# Minibinder variants against a Candida DUF3074 domain-containing protein

The target was a DUF3074 domain-containing protein from Candida.

Target sequence: MPSSERDTLLAESKTILKSVTNWKPGKQFKSNVIPETITTSTYSTTNIKDNQFWCARESLIPSTYKQKVIDCLIGTANIGSTHSDHEVNYVEEFDSLKISNVTEYPDGGWSYELHANYKFGTIGISNRMFYESVHIYKFDKSNQTEEDDKDTNCAYIISVPIDGPTGNFVIGKYHSIEKISWSDNKDSDLKWIMATTSDAGGYLPRWLTNMILPGAISNDVPSVLKYIQ

Starting binder sequence: SLQIAIIMGHAAYLFSRLYQVAVYEHDEREFAELMGELERLLRRIFGDDDDADETVSRILRFFRESLQREAEEARQ

The predicted pose of the binder on its target:
């Protein structure tokens, strides 16, 4: 991705994440996969673009698990240990993953393209194919540009759909903006926020999307925690 | 994660099949089987405890009511 497009993607993503404080609060979800109870707050809006339904979640992760979550969500630029390589280990329907076109940037982050195929284990449901680009941005307190991030480290993990071939499968669309932030204080929590709008192919009425998407996005939290512990 | 989009895709498939069965095929047994699959998906999302029971039941009720409305409108 050209550097100007990389900067634009981050700026747009920051704007969306900053707006979450103004979104409509939704149901909270609790997880007990680790000894601490993890509460995930959810938020939603239709005011981002083209009346799309966006949903966000926010969680605090205890310091004991902080580094493992950081390592899982950021990953590396090396195929086999990217963010997406970790992701397939906690997504049940995973079938195959191809990562290509890894690009490293002067800011110390990277991007890549992925083709991910998922199968349902049951009757008649077509496979899903996702064509995405994944963008990793990393900041420490020496290069922070946001006042709200002063004296913290953070990373953004941004997934956007790209074009890919058609076939005997349904093409899903997935736009995800994920941010983690933490201080150098080893006892402090990790803040984890994620916002998404998604269309996995096929018709789903807005009322049904509104009822299930908050729970669907909240499932990532116990899934990641189970994987890393 | 892509788990989110996969769950939403499964829901879309079940809605489409339930609509087809309710409006055109009128197959009560298949409708019941697909509603069972929807309940299992909702349990994956919301869990199995008592709070989940109420949430899942409410969603299933809204789902049935929406399909009944769509089926009645299609006959006109």
């Amino acid at each position: 991705m050209p550097s100007s497009e990389r900067d634009t993607l981050l700026a747009e993503s920051k704007t969306i994440l900053k707006s979450v404080t103004n979104w409509k609060p939704g149901k909270q979800f609790k997880s007990n996969v680790i000894p601490e109870t993890i509460t995930t707050s959810t938020y939603s809006t239709t005011n981002i673009k083209d009346n799309q339904f966006w949903c966000a979640r926010e969680s605090l992760i205890p310091s004991t698990y902080k580094q493992k979550v950081i390592d899982c969500l950021i990953g590396t630029a090396n195929i086999g240990s990217t963010h997406s390589d970790h992701e397939v280990n906690y997504v049940e329907e995973f079938d195959s993953l191809k990562i290509s076109n890894v690009t490293e940037y002067p800011d110390g982050g990277w991007s890549y393209e992925l083709h991910a195929n998922y199968k349902f284990g049951t009757i008649g449901i077509s496979n899903r194919m996702f064509y995405e680009s994944v963008h990793i941005y990393k900041f420490d307190k020496s290069n922070q540009t946001e006042e709200d991030d002063k004296d913290t480290n953070c990373a953004y993990i941004i997934s956007v759909p790209i074009d890919g071939p058609t076939g005997n499968f349904v093409i899903g669309k997935y736009h995800s903006i994920e941010k983690i932030s933490w201080s150098d204080n080893k006892d402090s929590d990790l803040k984890w926020i994620m916002a998404t709008t998604s269309d996995a192919g096929g018709y789903l009425p807005r009322w049904l999307t509104n009822m299930i998407l908050p729970g669907a996005i909240s499932n990532d939290v116990p899934s990641v925690l189970k994987y890393i512990q | 994660s892509l788990q989110i989009a996969i769950i939403m895709g499964h829901a879309a498939y079940l809605f489409s099949r339930l609509y087809q069965v309710a409006v055109y095929e009128h197959d009560e047994r298949e409708f019941a089987e697909l509603m069972g699959e929807l309940e299992r998906l909702l349990r994956r999302i919301f869990g199995d405890d008592d709070d989940a029971d109420e949430t899942v039941s409410r969603i299933l009720r809204f789902f049935r009511e929406s399909l009944q409305r769509e089926a009645e409108e299609a006959r006109q």

All structures and binding effects described here were predicted computationally, not measured.

## 1. F15W

F15W gave a predicted improvement in binding over the starting design. In binder helix 1, phenylalanine had touched target Y203, P205 and L208. Tryptophan kept P205 and L208 and exchanged Y203 for W207, suggesting that its larger ring covered this hydrophobic patch better. Elsewhere, binder D49 and D51 gained salt bridges to target K27. The edit was carried forward.

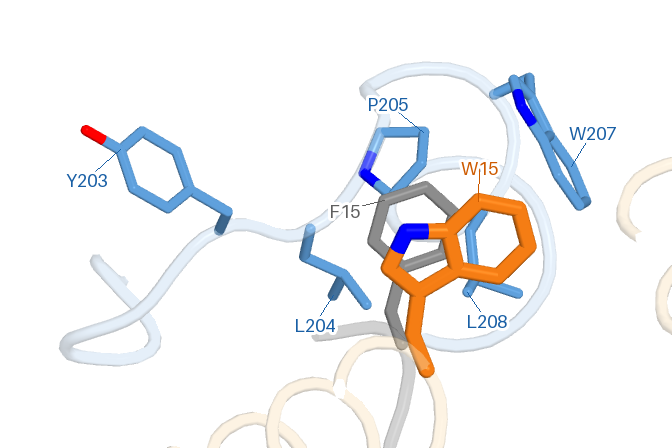
F15W, with the old side chain gray, the new one orange, and target Y203, P205, W207 and L208 blue. Only one of the repeated predictions is pictured each time, with dashes for its possible hydrogen bonds; the text follows the consensus of the predictions, so the two can differ.

## 2. G9S

G9S seemed to leave predicted affinity intact. The helix 1 glycine had only grazed target R128 and A200, whereas serine hydrogen-bonded to target Y118 and R128. Neighbouring contacts shifted, with binder I6 losing target F120 and R128, which may have offset the new bonds. Glycine was retained.

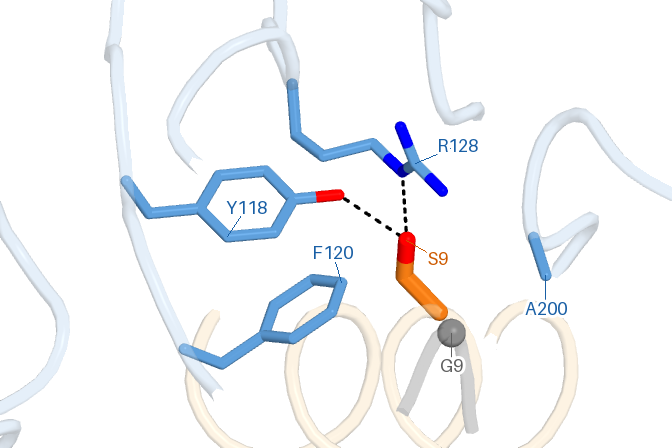
G9S beside target Y118, F120, R128 and A200.

## 3. E37S

The computed affinity of the E37S variant came out even with that of the best design so far. The helix 2 glutamate had hydrogen-bonded to target T122, while serine made no lasting contact. That bond probably contributed little, as is common where water competes for polar groups. The edit was not kept.

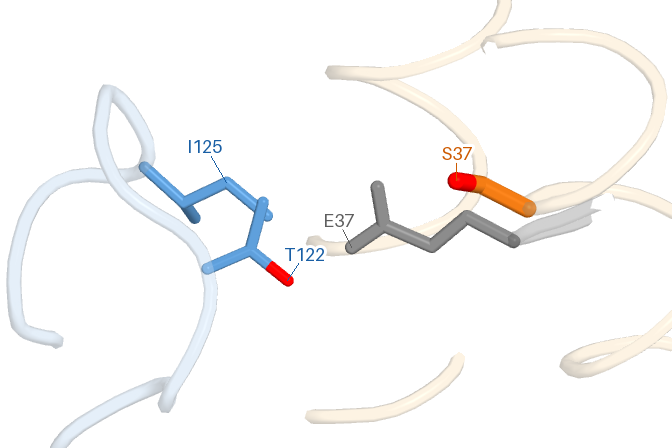
E37S with target T122 and I125.

## 4. I7F

For I7F, the prediction was an improvement on the best design so far. Isoleucine in helix 1 had rested against target A216, and phenylalanine extended this contact to N219, plausibly covering more of that target helix. Binder L42 also reached target I212, and binder R44 gained a salt bridge to target E92. The edit was adopted.

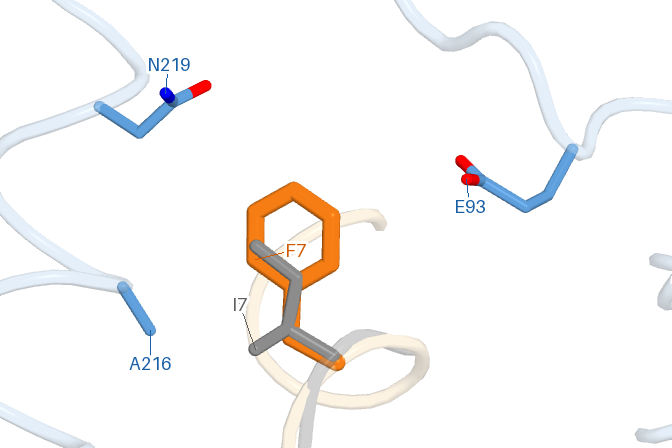
I7F near target E93, A216 and N219.

## 5. R58E

R58E appeared to leave modelled affinity unchanged. In helix 3, arginine had scarcely reached target M211, whereas glutamate lay against it. Binder T55 gained a hydrogen bond to target K27, but binder D48 lost target V33, P222 and its salt bridge to K226. These changes may have cancelled, and arginine stayed.

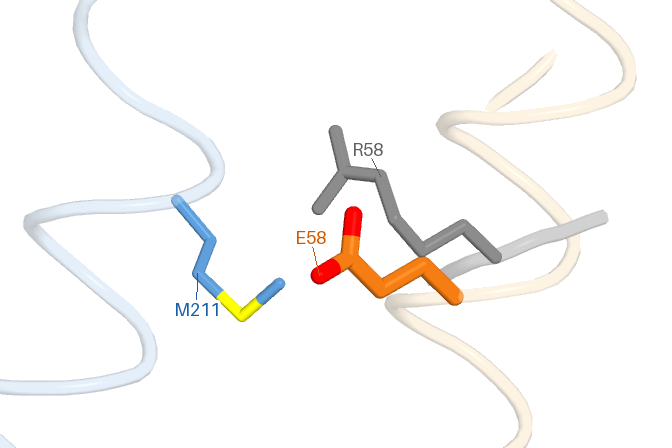
R58E next to target M211.

## 6. L2I

Set against the best design so far, the L2I variant was level in predicted affinity. Like leucine, isoleucine at the start of helix 1 met target Y118, F130 and Y174 and made a backbone hydrogen bond to E87, against which it now also rested. This aromatic cluster apparently accepted either isomer. The edit was set aside.

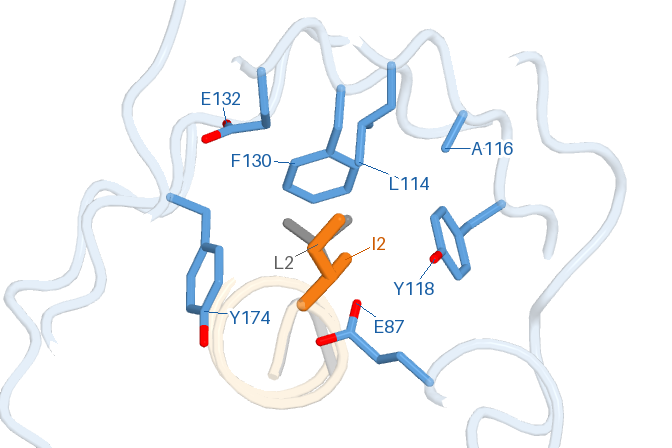
L2I among target E87, Y118, F130 and Y174.

## 7. L2M

L2M brought essentially no predicted change from the best design so far. Methionine kept target F130 and Y174 and reached F94 and L114, but lost the Y118 contact and the backbone hydrogen bond to E87. One set of largely hydrophobic contacts seemed to substitute for another. Leucine remained.

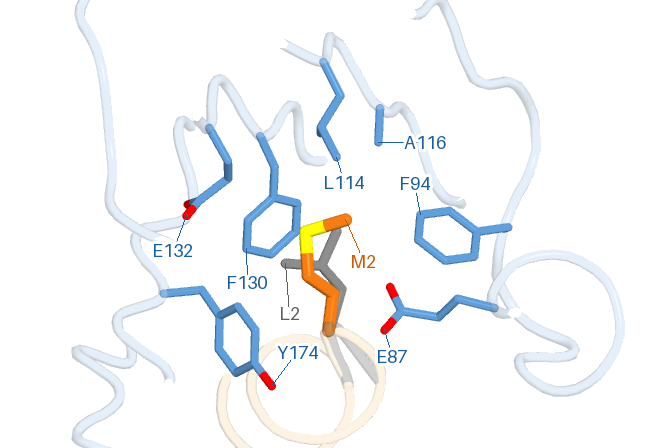
L2M with target E87, F94, L114, F130 and Y174.

## 8. D49I

D49I seemed to preserve computed affinity. In a binder loop, aspartate had formed a salt bridge with target K27, touched F29 and hydrogen-bonded to the K30 backbone. Isoleucine retained only F29. A nonpolar partner for that ring may have compensated for the lost polar interactions. The edit was not adopted.

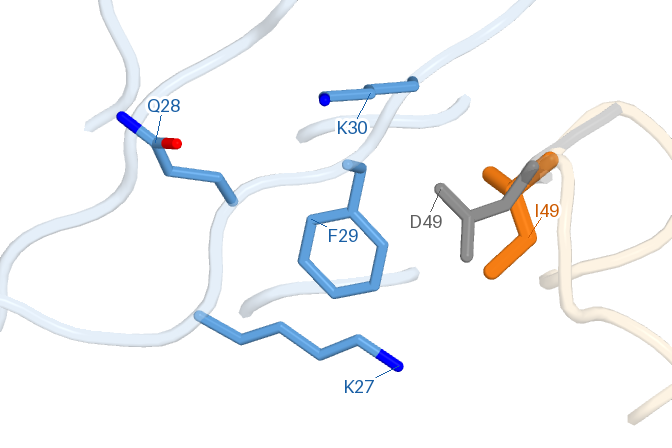
D49I beside target K27, F29 and K30.

## 9. D49F

The predicted affinity of the D49F variant came out ahead of the best design so far. Phenylalanine also gave up aspartate's links to target K27 and K30, but it kept F29 and reached S31, S218, N219 and P222. The ring thus spanned a target strand and helix. Because isoleucine had brought no gain here, reach and shape probably mattered more than hydrophobicity alone. The edit was carried forward.

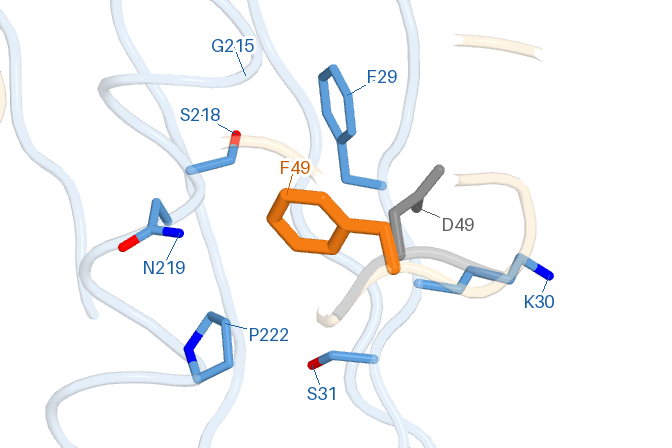
D49F with target F29, S31, S218, N219 and P222.

## 10. I4S and F63V

Together, I4S and F63V gave a predicted improvement on the best design so far. In helix 1, serine kept isoleucine's contacts with target A216 and I217 but lost Y174 and M194. In helix 3, valine kept phenylalanine's contact with target L208 but lost I212. Meanwhile, binder A11, Y13 and F46 gained target L204, F120 and I212, respectively, and binder H10 lost target I125.

The losses at the edited positions did not explain the result, although smaller side chains may have let the binder settle differently. Neither edit was tested alone, and both were kept.

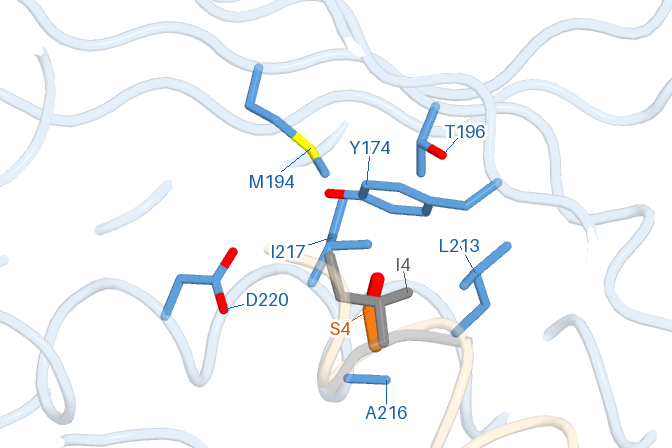
I4S among target Y174, M194, A216 and I217.

## 11. L2M

L2M, tried on the updated binder, appeared to leave predicted affinity intact. Methionine retained leucine's contacts with target F94, F130 and Y174 and its backbone hydrogen bond to E87. It added packing against E87 and L114 and a backbone hydrogen bond to Y174. The cost of ordering a more flexible side chain may have balanced these additions. Leucine again stayed.

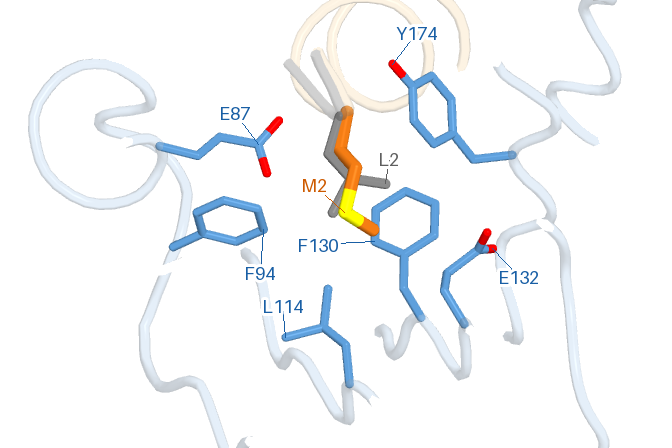
L2M near target E87, F94, L114, F130 and Y174.

## 12. D51Y

In modelled affinity, the D51Y variant matched the best design so far. The loop aspartate had formed a salt bridge with target K27, whereas tyrosine found no stable partner. The bridge therefore seemed dispensable. The edit was dropped.

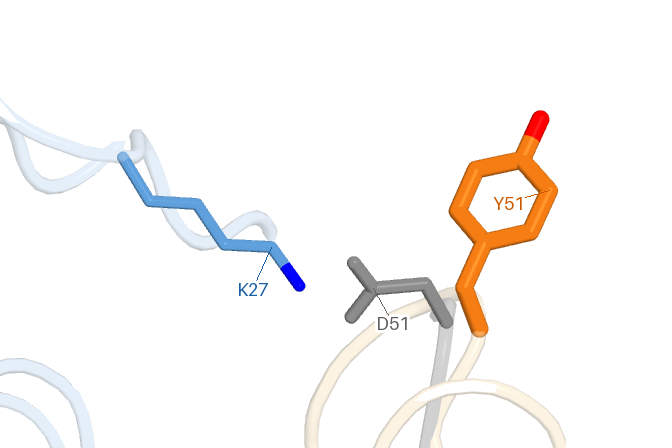
D51Y with target K27.

## 13. I6M and A12N

I6M with A12N produced no appreciable predicted change from the best design so far. Both lay in helix 1. Methionine kept target E93, Y118, F120 and F130 and exchanged F94 for V91. Alanine had touched target G202, Y203 and L204; asparagine stayed against this loop and hydrogen-bonded to the Y203 and L204 backbone. However, binder S1 lost its contacts with target E87 and Y90 and its backbone hydrogen bond to D220, possibly offsetting any benefit. Neither edit was kept.

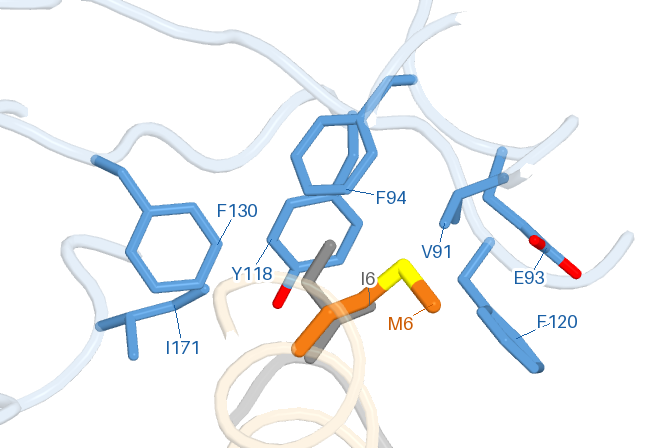
I6M among target V91, E93, F94, Y118, F120 and F130.

## 14. D48N and S66E

D48N with S66E seemed to leave computed affinity where it was. In the binder loop, asparagine kept target V33 and P222 but, lacking aspartate's charge, lost the salt bridge to K226. In helix 3, glutamate touched target W207 as serine had. Binder Q3 gained a hydrogen bond to target S223, while binder A12 lost target L204. The effects may have been small or opposing, and neither edit was adopted.

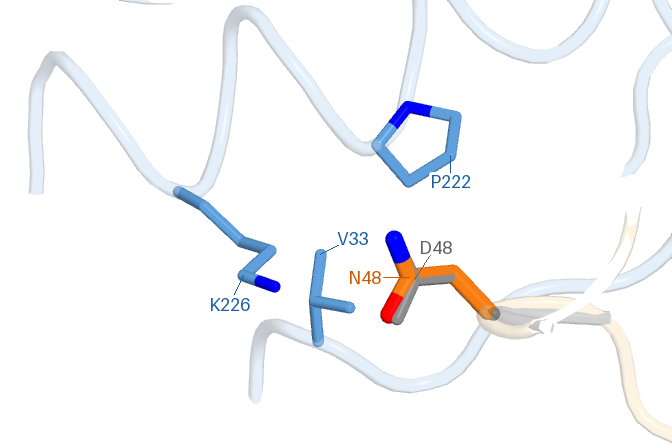
D48N beside target V33, P222 and K226.

## 15. D50E

The predicted affinity of the D50E variant came out even with the best design so far. This loop position kept its main-chain hydrogen bond to the backbone of target K30. The longer glutamate also lay against K30 and hydrogen-bonded to target N32, apparently with little net benefit. Aspartate was retained.

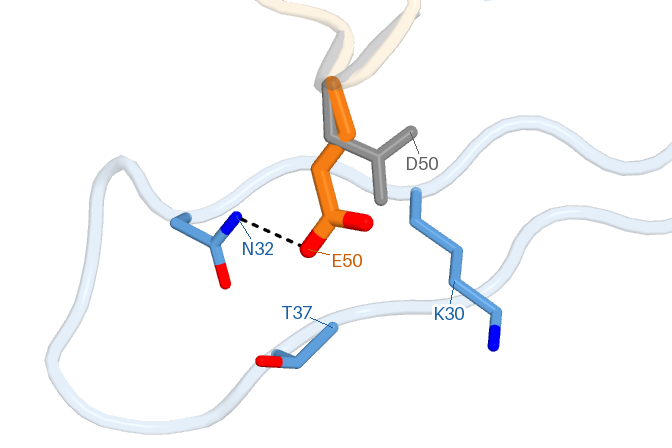
D50E near target K30, N32 and T37.

## Final design and target preferences

The best design overall was variant 10, carrying I4S, I7F, F15W, D49F and F63V. It ranked far above the start in predicted binding, and its interface was modelled with confidence.

Final binder sequence: SLQSAIFMGHAAYLWSRLYQVAVYEHDEREFAELMGELERLLRRIFGDFDDADETVSRILRFVRESLQREAEEARQ

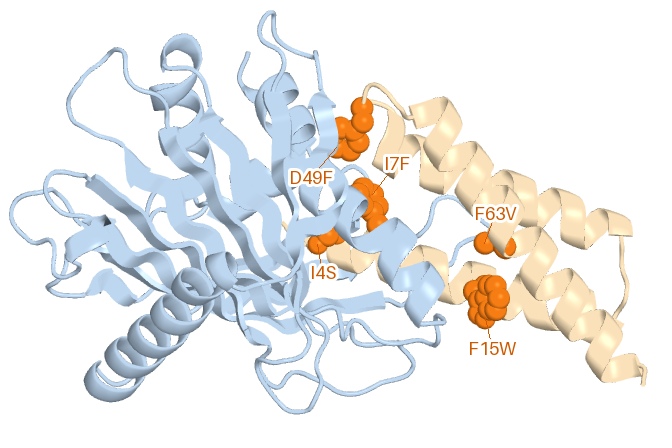
The final complex, with the target pale blue, the binder pale orange, and side chains that differ from the start as orange spheres.

The predictions favored an interface carried mainly by binder helix 1. Nonpolar side chains at binder positions 2 and 6 suited the aromatic cluster around target F94 and F130, while binder M8 met target I212 and L213. Binder S1 and Q3 supplied hydrogen bonds to target D220. From the other helices, binder R44 paired with target E92 and E93, and binder I45, F46, I59 and F62 lined the target surface from W207 to A216. Of these positions, only 2 and 6 were varied.

Large aromatic side chains were favored where they reached additional surface: tryptophan at binder position 15 against target P205, W207 and L208, phenylalanine at 7 against A216 and N219, and phenylalanine at 49 between F29 and P222. Smaller residues at binder positions 4 and 63 were favored as a pair.

No variant was predicted to be clearly worse, so the changes to avoid were unproductive ones: exchanging similar nonpolar residues at position 2, adding hydrogen bonds at 9 or 50, and placing a ring at 51, where it had no surface to rest against.